# Minibinder replacements against the Streptococcus arginine repressor

A leucine set between two aspartates stood out at this site on the Streptococcus arginine repressor, a greasy spot in an acidic helical stretch. The binder was an 84-residue minibinder with four helices. All structures were predicted, and every effect on binding was a judgment computed from those models, not a measurement.

Target sequence: MKKRDRHELIKEIVRATRLSTQREIQVGLEARGIEVTQTTLSRDLRELGLIKARDKAESFYILPESQETEAFIQMLASYVQKVERSSFMLVMHTQLGEAGVTSNIIDAAKPHAILGTVAGADTVIAICRDEASAIWVQKQLILNDVLSDLDDLEIEEQAHDN

Starting binder, the first running best: SPDAYDLKIEQMKKFKEVIKKKKKTSKNKKEFLDSVVKDIPKNFDPEGSPLFQLLLEEFDKAKSPEEKLEVVKKMNRLVFNSPQ

The predicted pose of the binder on its target:
């Protein structure tokens, strides 16, 4: 397999989830039928320019070109309370009075996936480039919502005799 | 297909409700995280990939709730972003 093809697989793997170690990336490559030495993988990661980013307790490899998209999704997710999709269109619900700033976040980021938005008081309608783009944004917003619930690990501890 | 994606989105929303219920019924952070991990393969990846299996090993080895949470988030990202 050529280096270019292996590099593309590495990019796919680190985009799929936040991986923290070369072993995790190596196992991701093995799952796709590619065996590499740690020395080869270390050189590949360096040549791809992968950096370690932090988000709270998470430390992970990110591609330089993915940083803007990651920041955009995180910022958008902080305003969007609920997202629905109809074909290539997204309906994003916000707190009353926050649809405008939400639309401005999208307009300033100019994401490839979204052609334009219209904001009301608590609702943003986004026209996405195609249905796949709308699905992708929807999944990212819902995933961030799930992960936010996990991060908010406030469980009432019950007294027990131990 | 759009129908397959809508099904996956609905499964993700249902999983969010499962998380809310587990927060209410779990005694502590460890019990909560253990319970969440048991449901991930059942709902989204019943056979487990080699990478998912590595993450399960890392979850078992992690000592603190914070470390375990980091692994659970990796598992969720992996499963939700997989084509299915």
């Amino acid at each position: 397999m050529k280096k270019r093809d292996r590099h593309e697989l590495i990019k796919e793997i680190v985009r799929a989830t936040r991986l923290s170690t070369q072993r995790e990336i190596q196992v991701g490559l093995e799952a796709r039928g590619i065996e590499v030495t740690q020395t080869t993988l270390s050189r590949d990661l360096r040549e791809l320019g992968l950096i370690k980013a932090r988000d709270k307790a998470e430390s992970f490899y990110i591609l330089p070109e993915s940083q803007e998209t990651e920041a955009f999704i995180q910022m958008l997710a902080s305003y969007v309370q609920k997202v629905e999709r109809s074909s290539f269109m997204l309906v994003m619900h916000t707190q009353l009075g926050e649809a405008g700033v939400t639309s401005n976040i999208i307009d300033a980021a100019k994401p490839h996936a979204i052609l334009g938005t219209v904001a009301g008081a608590d609702t943003v309608i986004a026209i996405c480039r195609d249905e796949a783009s709308a699905i992708w944004v929807q999944k990212q917003l819902i995933l961030n919502d799930v992960l936010s619930d996990l991060d908010d690990l406030e469980i009432e501890e019950q007294a027990h005799d131990n | 297909s759009p129908d397959a994606y809508d099904l996956k989105i609905e499964q993700m929303k249902k999983f969010k409700e499962v998380i809310k219920k587990k927060k209410k019924t779990s005694k502590n952070k460890k019990e909560f995280l253990d319970s969440v991990v048991k449901d991930i393969p059942k709902n989204f990846d019943p056979e487990g990939s080699p990478l998912f299996q590595l993450l399960l090993e890392e979850f078992d080895k992690a000592k603190s709730p914070e470390e375990k949470l980091e692994v659970v988030k990796k598992m969720n990202r992996l499963v939700f972003n997989s084509p299915q």

That leucine was target L150. Binder helix 1 ran along the target's C-terminal region, helix 3 lay near target E24 and V27, and helix 4 reached both areas.

Mutant 1. Y5E replaced a helix 1 tyrosine that rested on target I135. It ranked better and became the running best. The glutamate still touched I135 and added a salt bridge to target K139, which probably explained the gain.

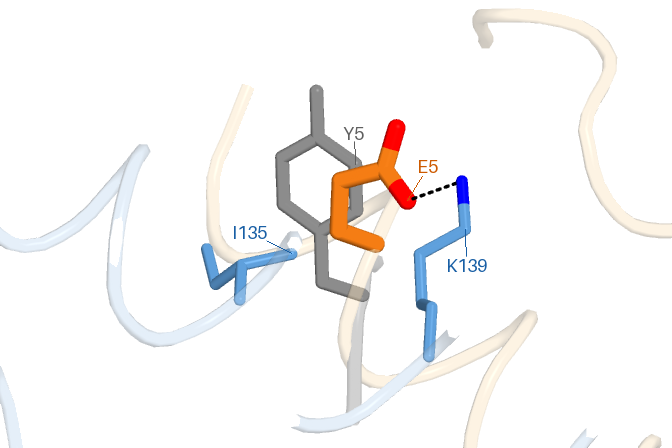
Y5E with target I135 and K139, showing the old side chain in gray, the new one in orange and target residues in blue. Throughout, dashed lines are the polar contacts of just the one model drawn; the description keeps to bonds found in a majority of the models.

Mutant 2. K23Q changed a helix 1 lysine that hydrogen-bonded to the target D149 backbone and touched I155. It was predicted to be harmless but no help, and was not kept. Glutamine only grazed the target loop from D152 to I155, so the lysine's contacts seemed dispensable.

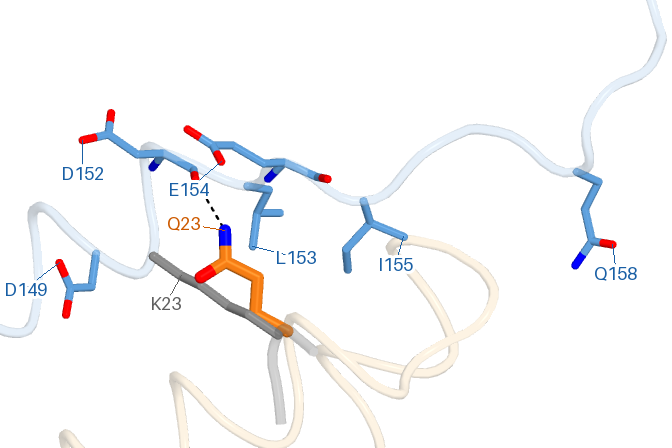
K23Q with target D149, D152, L153, E154 and I155.

Mutant 3. K8Y, L51D and R77E came together. Binder K8 had sat near target K139, L51 against target L19, E24, V27 and G28, and R77 against target T17, R18 and L147. The calculation disfavored the set. The binder shifted: Y8 skimmed target K139, D51 held no lasting contact, and E77 met target L143. Putting a charge on a largely nonpolar patch at position 51 was one plausible cause.

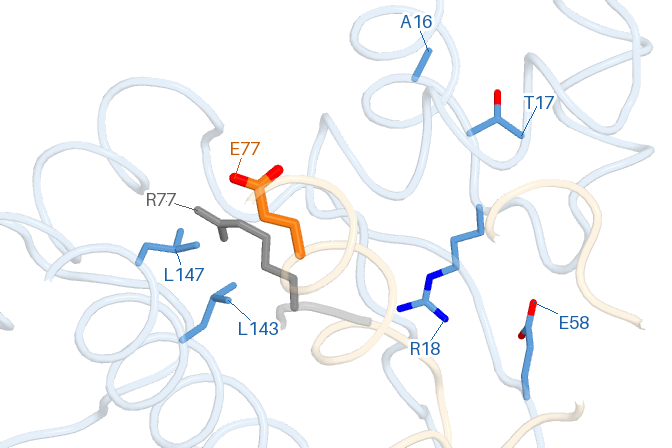
R77E with target T17, R18, L143 and L147.

Mutant 4. E58F, K74W and R77M altered helices 3 and 4. Binder E58 had touched target E24, and R77 target T17, R18 and L147. Binder K74 had leaned on target R18, hydrogen-bonded to T17 and S20, and formed a salt bridge with E24. The mutant ranked far worse, with no reliable placement on the target. Tryptophan could not supply the lysine's charge pairing, though any of the replacements might have contributed.

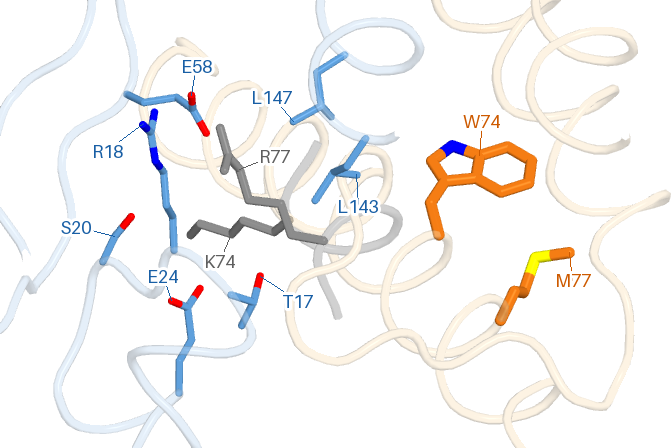
R77M and K74W, laid onto the earlier pose, with target T17, R18, S20, E24 and L147.

Mutant 5. K23D, L69F and N81Y were combined. Binder K23 had bonded to the target D149 backbone, L69 had touched target L150, and loop residue N81 had hydrogen-bonded to target A16 and Q140. The set was predicted to be very harmful, and its binding mode was uncertain. An aspartate facing the acidic stretch or extra bulk beside L150 could have been responsible.

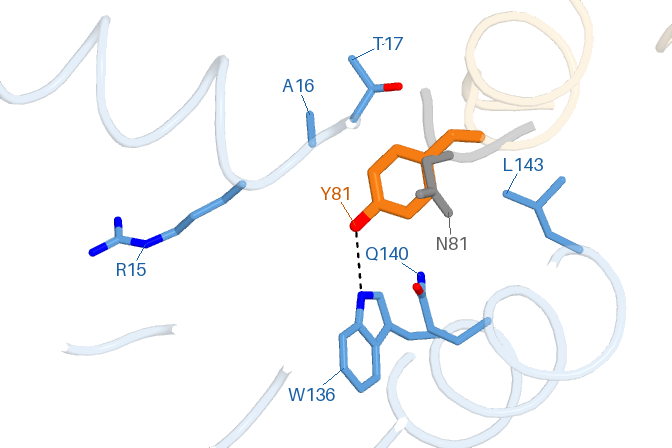
N81Y with target R15, A16, T17 and Q140.

Mutant 6. K13M, E70A and N81K replaced a lysine paired with target E84 and touching I142, a glutamate resting on target E58, and the asparagine bonded to target A16 and Q140. The mutant ranked about level with the running best and was set aside. Binder M13 still touched target I142 and K81 target A16, while A70 lost contact. The missing polar links apparently mattered little in this combination.

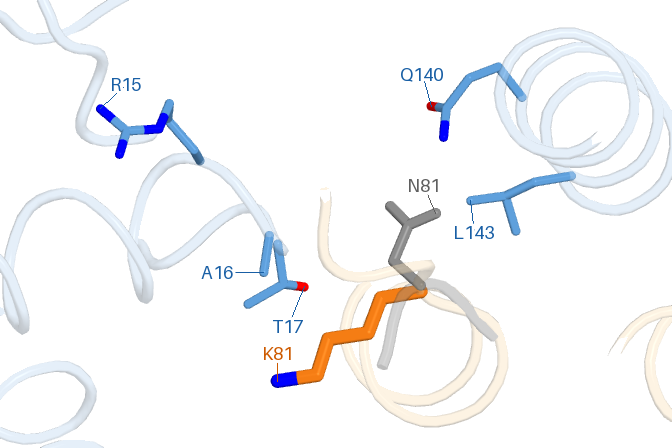
N81K with target R15, A16, T17 and Q140.

Mutant 7. E70R reversed the charge of the helix 4 residue lying against target E58. The calculation neither favored nor disfavored it, and the running best stood. Arginine touched the same residue without forming a salt bridge, which may be why the opposite charge earned nothing.

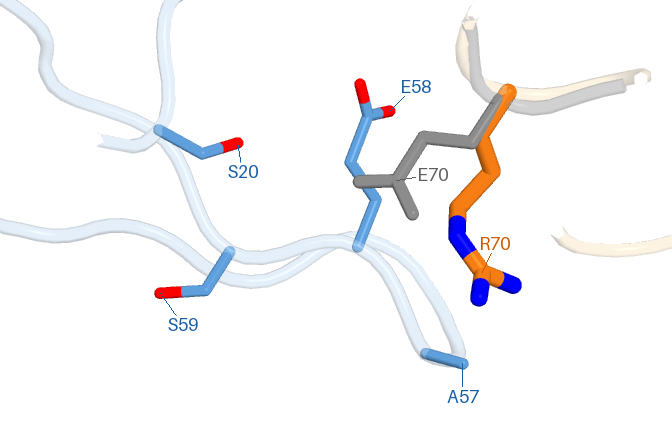
E70R with target S20, A57, E58 and S59.

Mutant 8. E5S, S26F and E70I changed the glutamate on target I135 and K139, a loop serine brushing target I155, and the glutamate on target E58. This ranked worse. Binder I70 still reached target E58, but S5 and F26 made no stable contact. The pose moved, and binder D6 lost its salt bridge to target R85. Removing the E5 charge pair may have loosened helix 1.

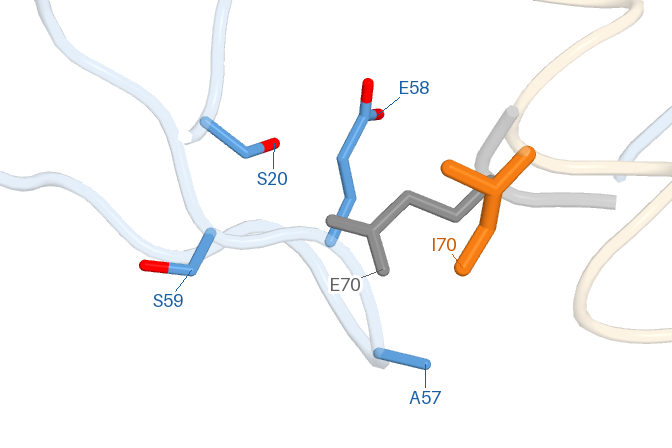
E70I with target S20, A57, E58 and S59.

Mutant 9. L69A, L78Q and F80G all fell in helix 4, where the old residues had touched target L150, touched T17, and grazed K139 and L143, respectively. The calculation strongly disfavored them and found no dependable pose. Together they stripped away nonpolar surface, and glycine may also have weakened the helix.

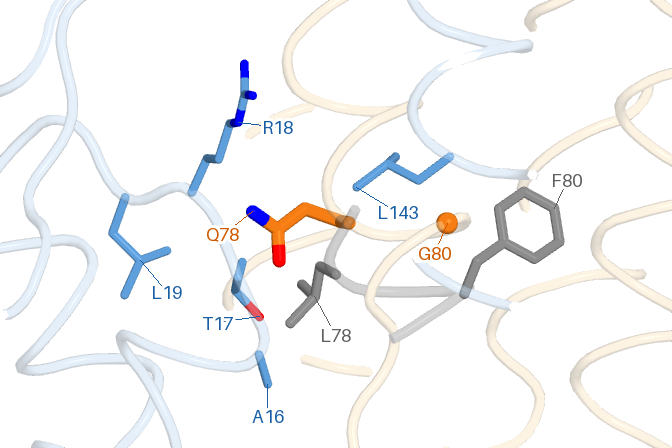
L78Q and F80G with target A16, T17, R18 and L143.

Mutant 10. D6Y, M12K and L51K replaced the aspartate paired with target R85, the methionine on target K139, I142 and L143, and the leucine on the target patch around V27. The mutant ranked far worse and could not be placed with confidence. It probably suffered from losing a salt bridge while bringing charges to nonpolar surfaces.

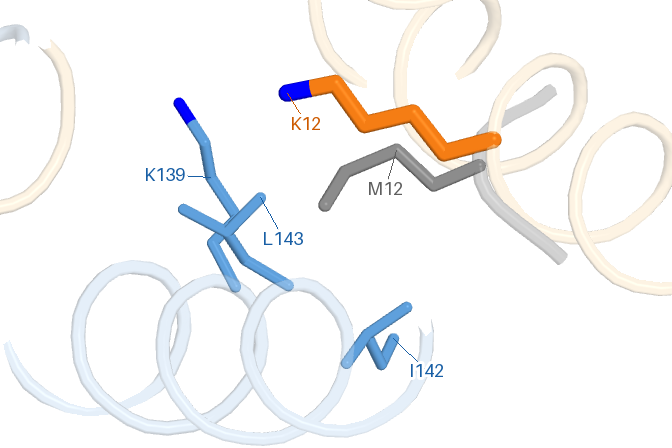
M12K, laid onto the earlier pose, with target K139, I142 and L143.

Mutant 11. I9V, N76V and N81Y were made together. Binder I9 had lain on target Q138 and K139, N76 had only brushed target L143, V146, L147 and L150, and N81 had bonded to target A16 and Q140. The set was predicted to be helpful and became the running best. Binder V9 kept the isoleucine's partners, and V76 settled on target L147, a better chemical match than asparagine. Binder Y81 lay across target E12, R15 and A16 and hydrogen-bonded to E12. No replacement could be credited alone, but the failure of mutant 5 now looked unlikely to stem from N81Y by itself.

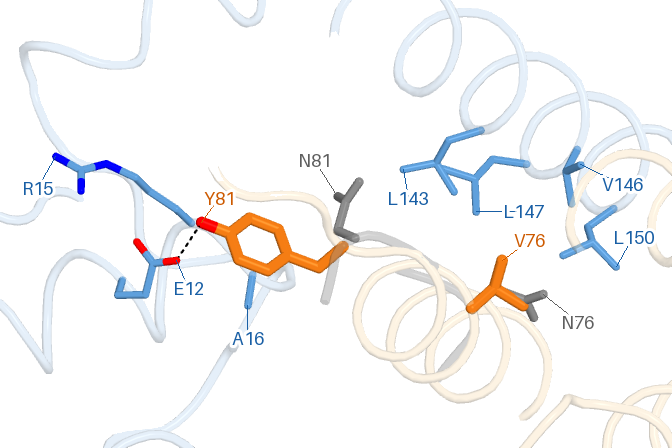
N81Y and N76V with target E12, R15, A16 and L147.

Mutant 12. P2W, V36W and P50W put tryptophans where the binder had grazed target E131 and I135, touched L150, and touched A31, respectively. The mutant ranked far worse. Binder W2 met target E131 and W50 spread over target I13, G28, A31 and R32, but W36 lost hold of L150, and binder L51 left target E24. The large rings may have disturbed the existing fit.

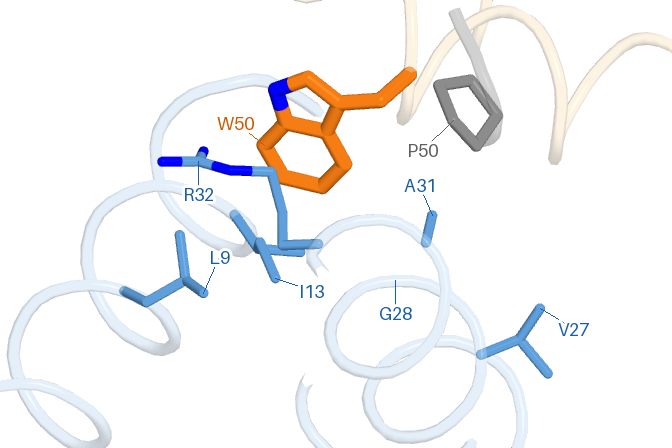
P50W with target I13, G28, A31 and R32.

Mutant 13. P2I changed only the helix 1 proline that skimmed target E131 and I135. It was predicted to be harmless, without benefit, and was not carried forward. Isoleucine lay against target E131, A132 and I135, but extra contact at this edge seemed to count for little.

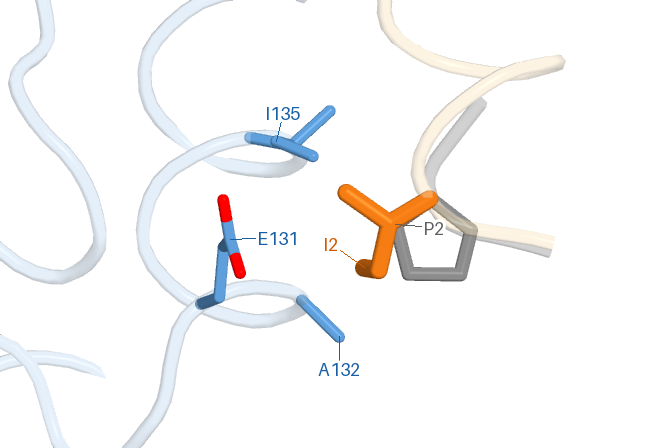
P2I with target E131, A132 and I135.

Mutant 14. L51N, L54A and R77Y removed the helix 3 leucines covering target E24 and V27, along with the arginine on target T17, R18 and L147. The calculation strongly disfavored this mutant. The binder moved, N51 and A54 had no persistent partners, and Y77 touched target L143. Helix 3 had probably lost its nonpolar grip, although the arginine's share could not be separated.

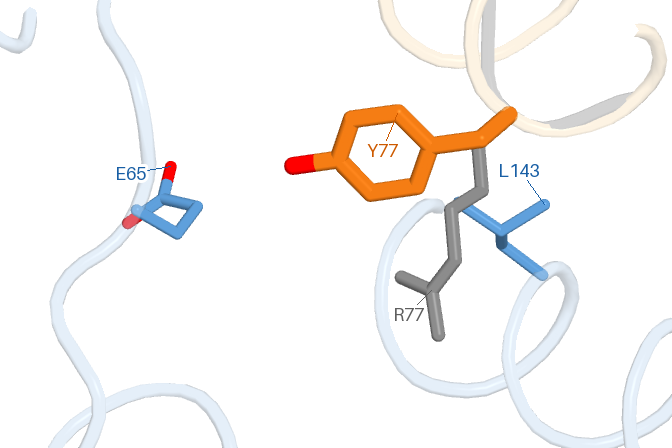
R77Y with target E65 and L143, the old binder laid onto the new pose.

Mutant 15. L69K replaced the helix 4 leucine on target L150. It ranked about the same, leaving the running best unchanged. Lysine still touched L150, presumably through its carbon chain, and formed a salt bridge with target D151. The cost of removing that charge from water may have offset the pairing.

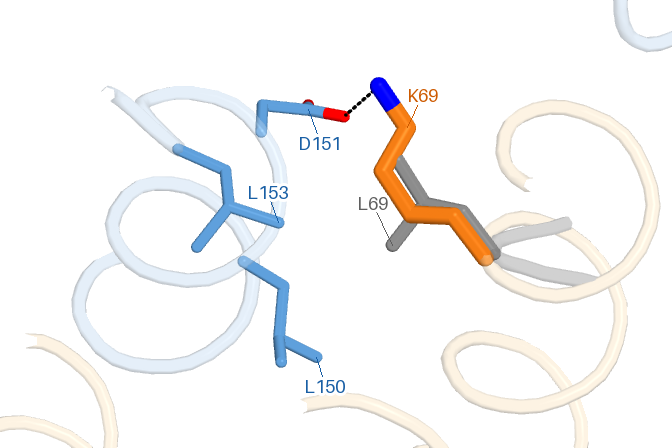
L69K with target L150, D151 and L153.

Mutant 16. F32Y added a hydroxyl to the helix 2 ring lying on target L150, L153 and I155. The calculation was indifferent, and it was not kept. Tyrosine held L153 and I155 but left L150, which binder V72 now touched, perhaps in compensation.

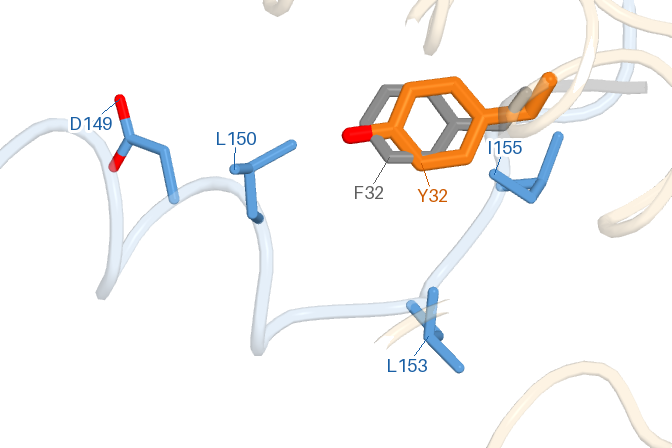
F32Y with target L150, L153 and I155.

Mutant 17. K29M replaced a helix 2 lysine resting on target L153. It was predicted to be neutral, and the running best stayed. Methionine merely brushed target I155, suggesting that this position contributed little.

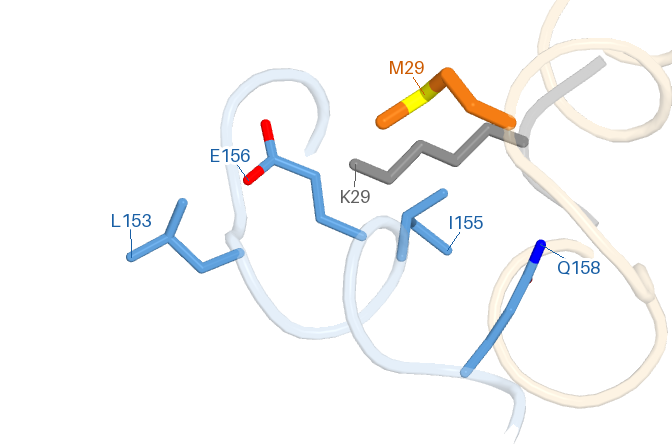
K29M with target L153 and I155.

Mutant 18. V36R, E47P and E70Q changed the valine on target L150, a helix 3 glutamate grazing target A31 and R32, and the glutamate near target E58 and D151. They were predicted to be very harmful. Binder R36 and P47 made no lasting contact, while Q70 touched target A57 and hydrogen-bonded to E154. Since position 70 had tolerated other residues, the lost valine or the helix proline seemed the likelier cause.

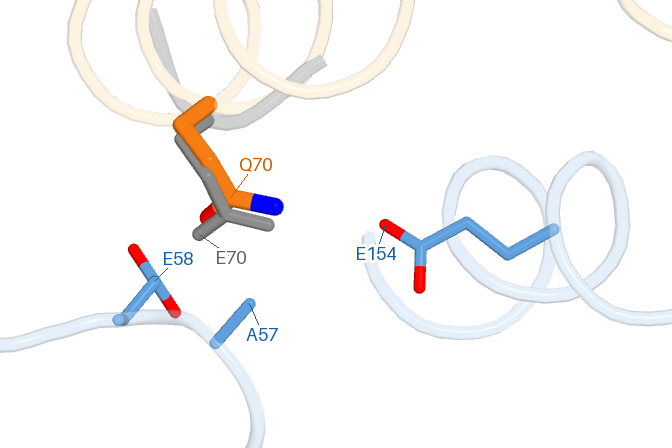
E70Q with target A57, E58 and E154.

The overall best was mutant 11, carrying Y5E, I9V, N76V and N81Y. It ranked better than the start, and its interface was predicted with confidence.

Final binder: SPDAEDLKVEQMKKFKEVIKKKKKTSKNKKEFLDSVVKDIPKNFDPEGSPLFQLLLEEFDKAKSPEEKLEVVKKMVRLVFYSPQ

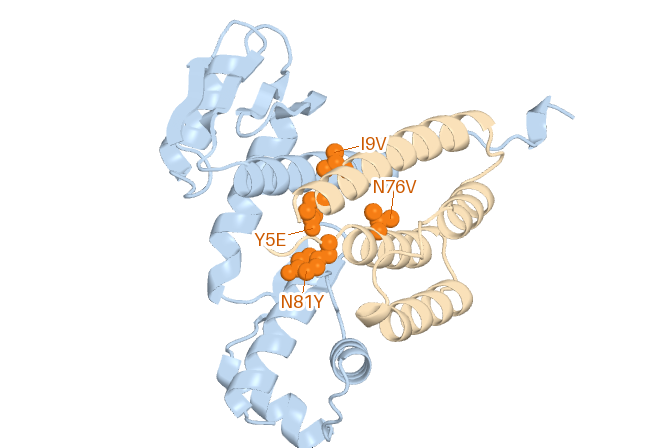
The final complex, with the target in pale blue, the binder in pale orange and side chains that differ from the start as orange spheres.

The predictions favored nonpolar binder side chains on the target's nonpolar patches: M12 on I142 and L143, L51 and L54 around V27, V76 on L147, and I19, F32 and V36 on L150. Around these, the favored design paired binder E5 with target K139, D6 with R85 and K74 with E24, and laid binder Y81 beside target E12. Only Y5E was shown to help on its own. Binder positions 2, 23, 29 and 70 tolerated single replacements, as did 32 with tyrosine and 69 with lysine. The calculation disfavored sets that made position 51 polar, charged position 12, enlarged position 36, or replaced R77, though each such warning rested on combined replacements.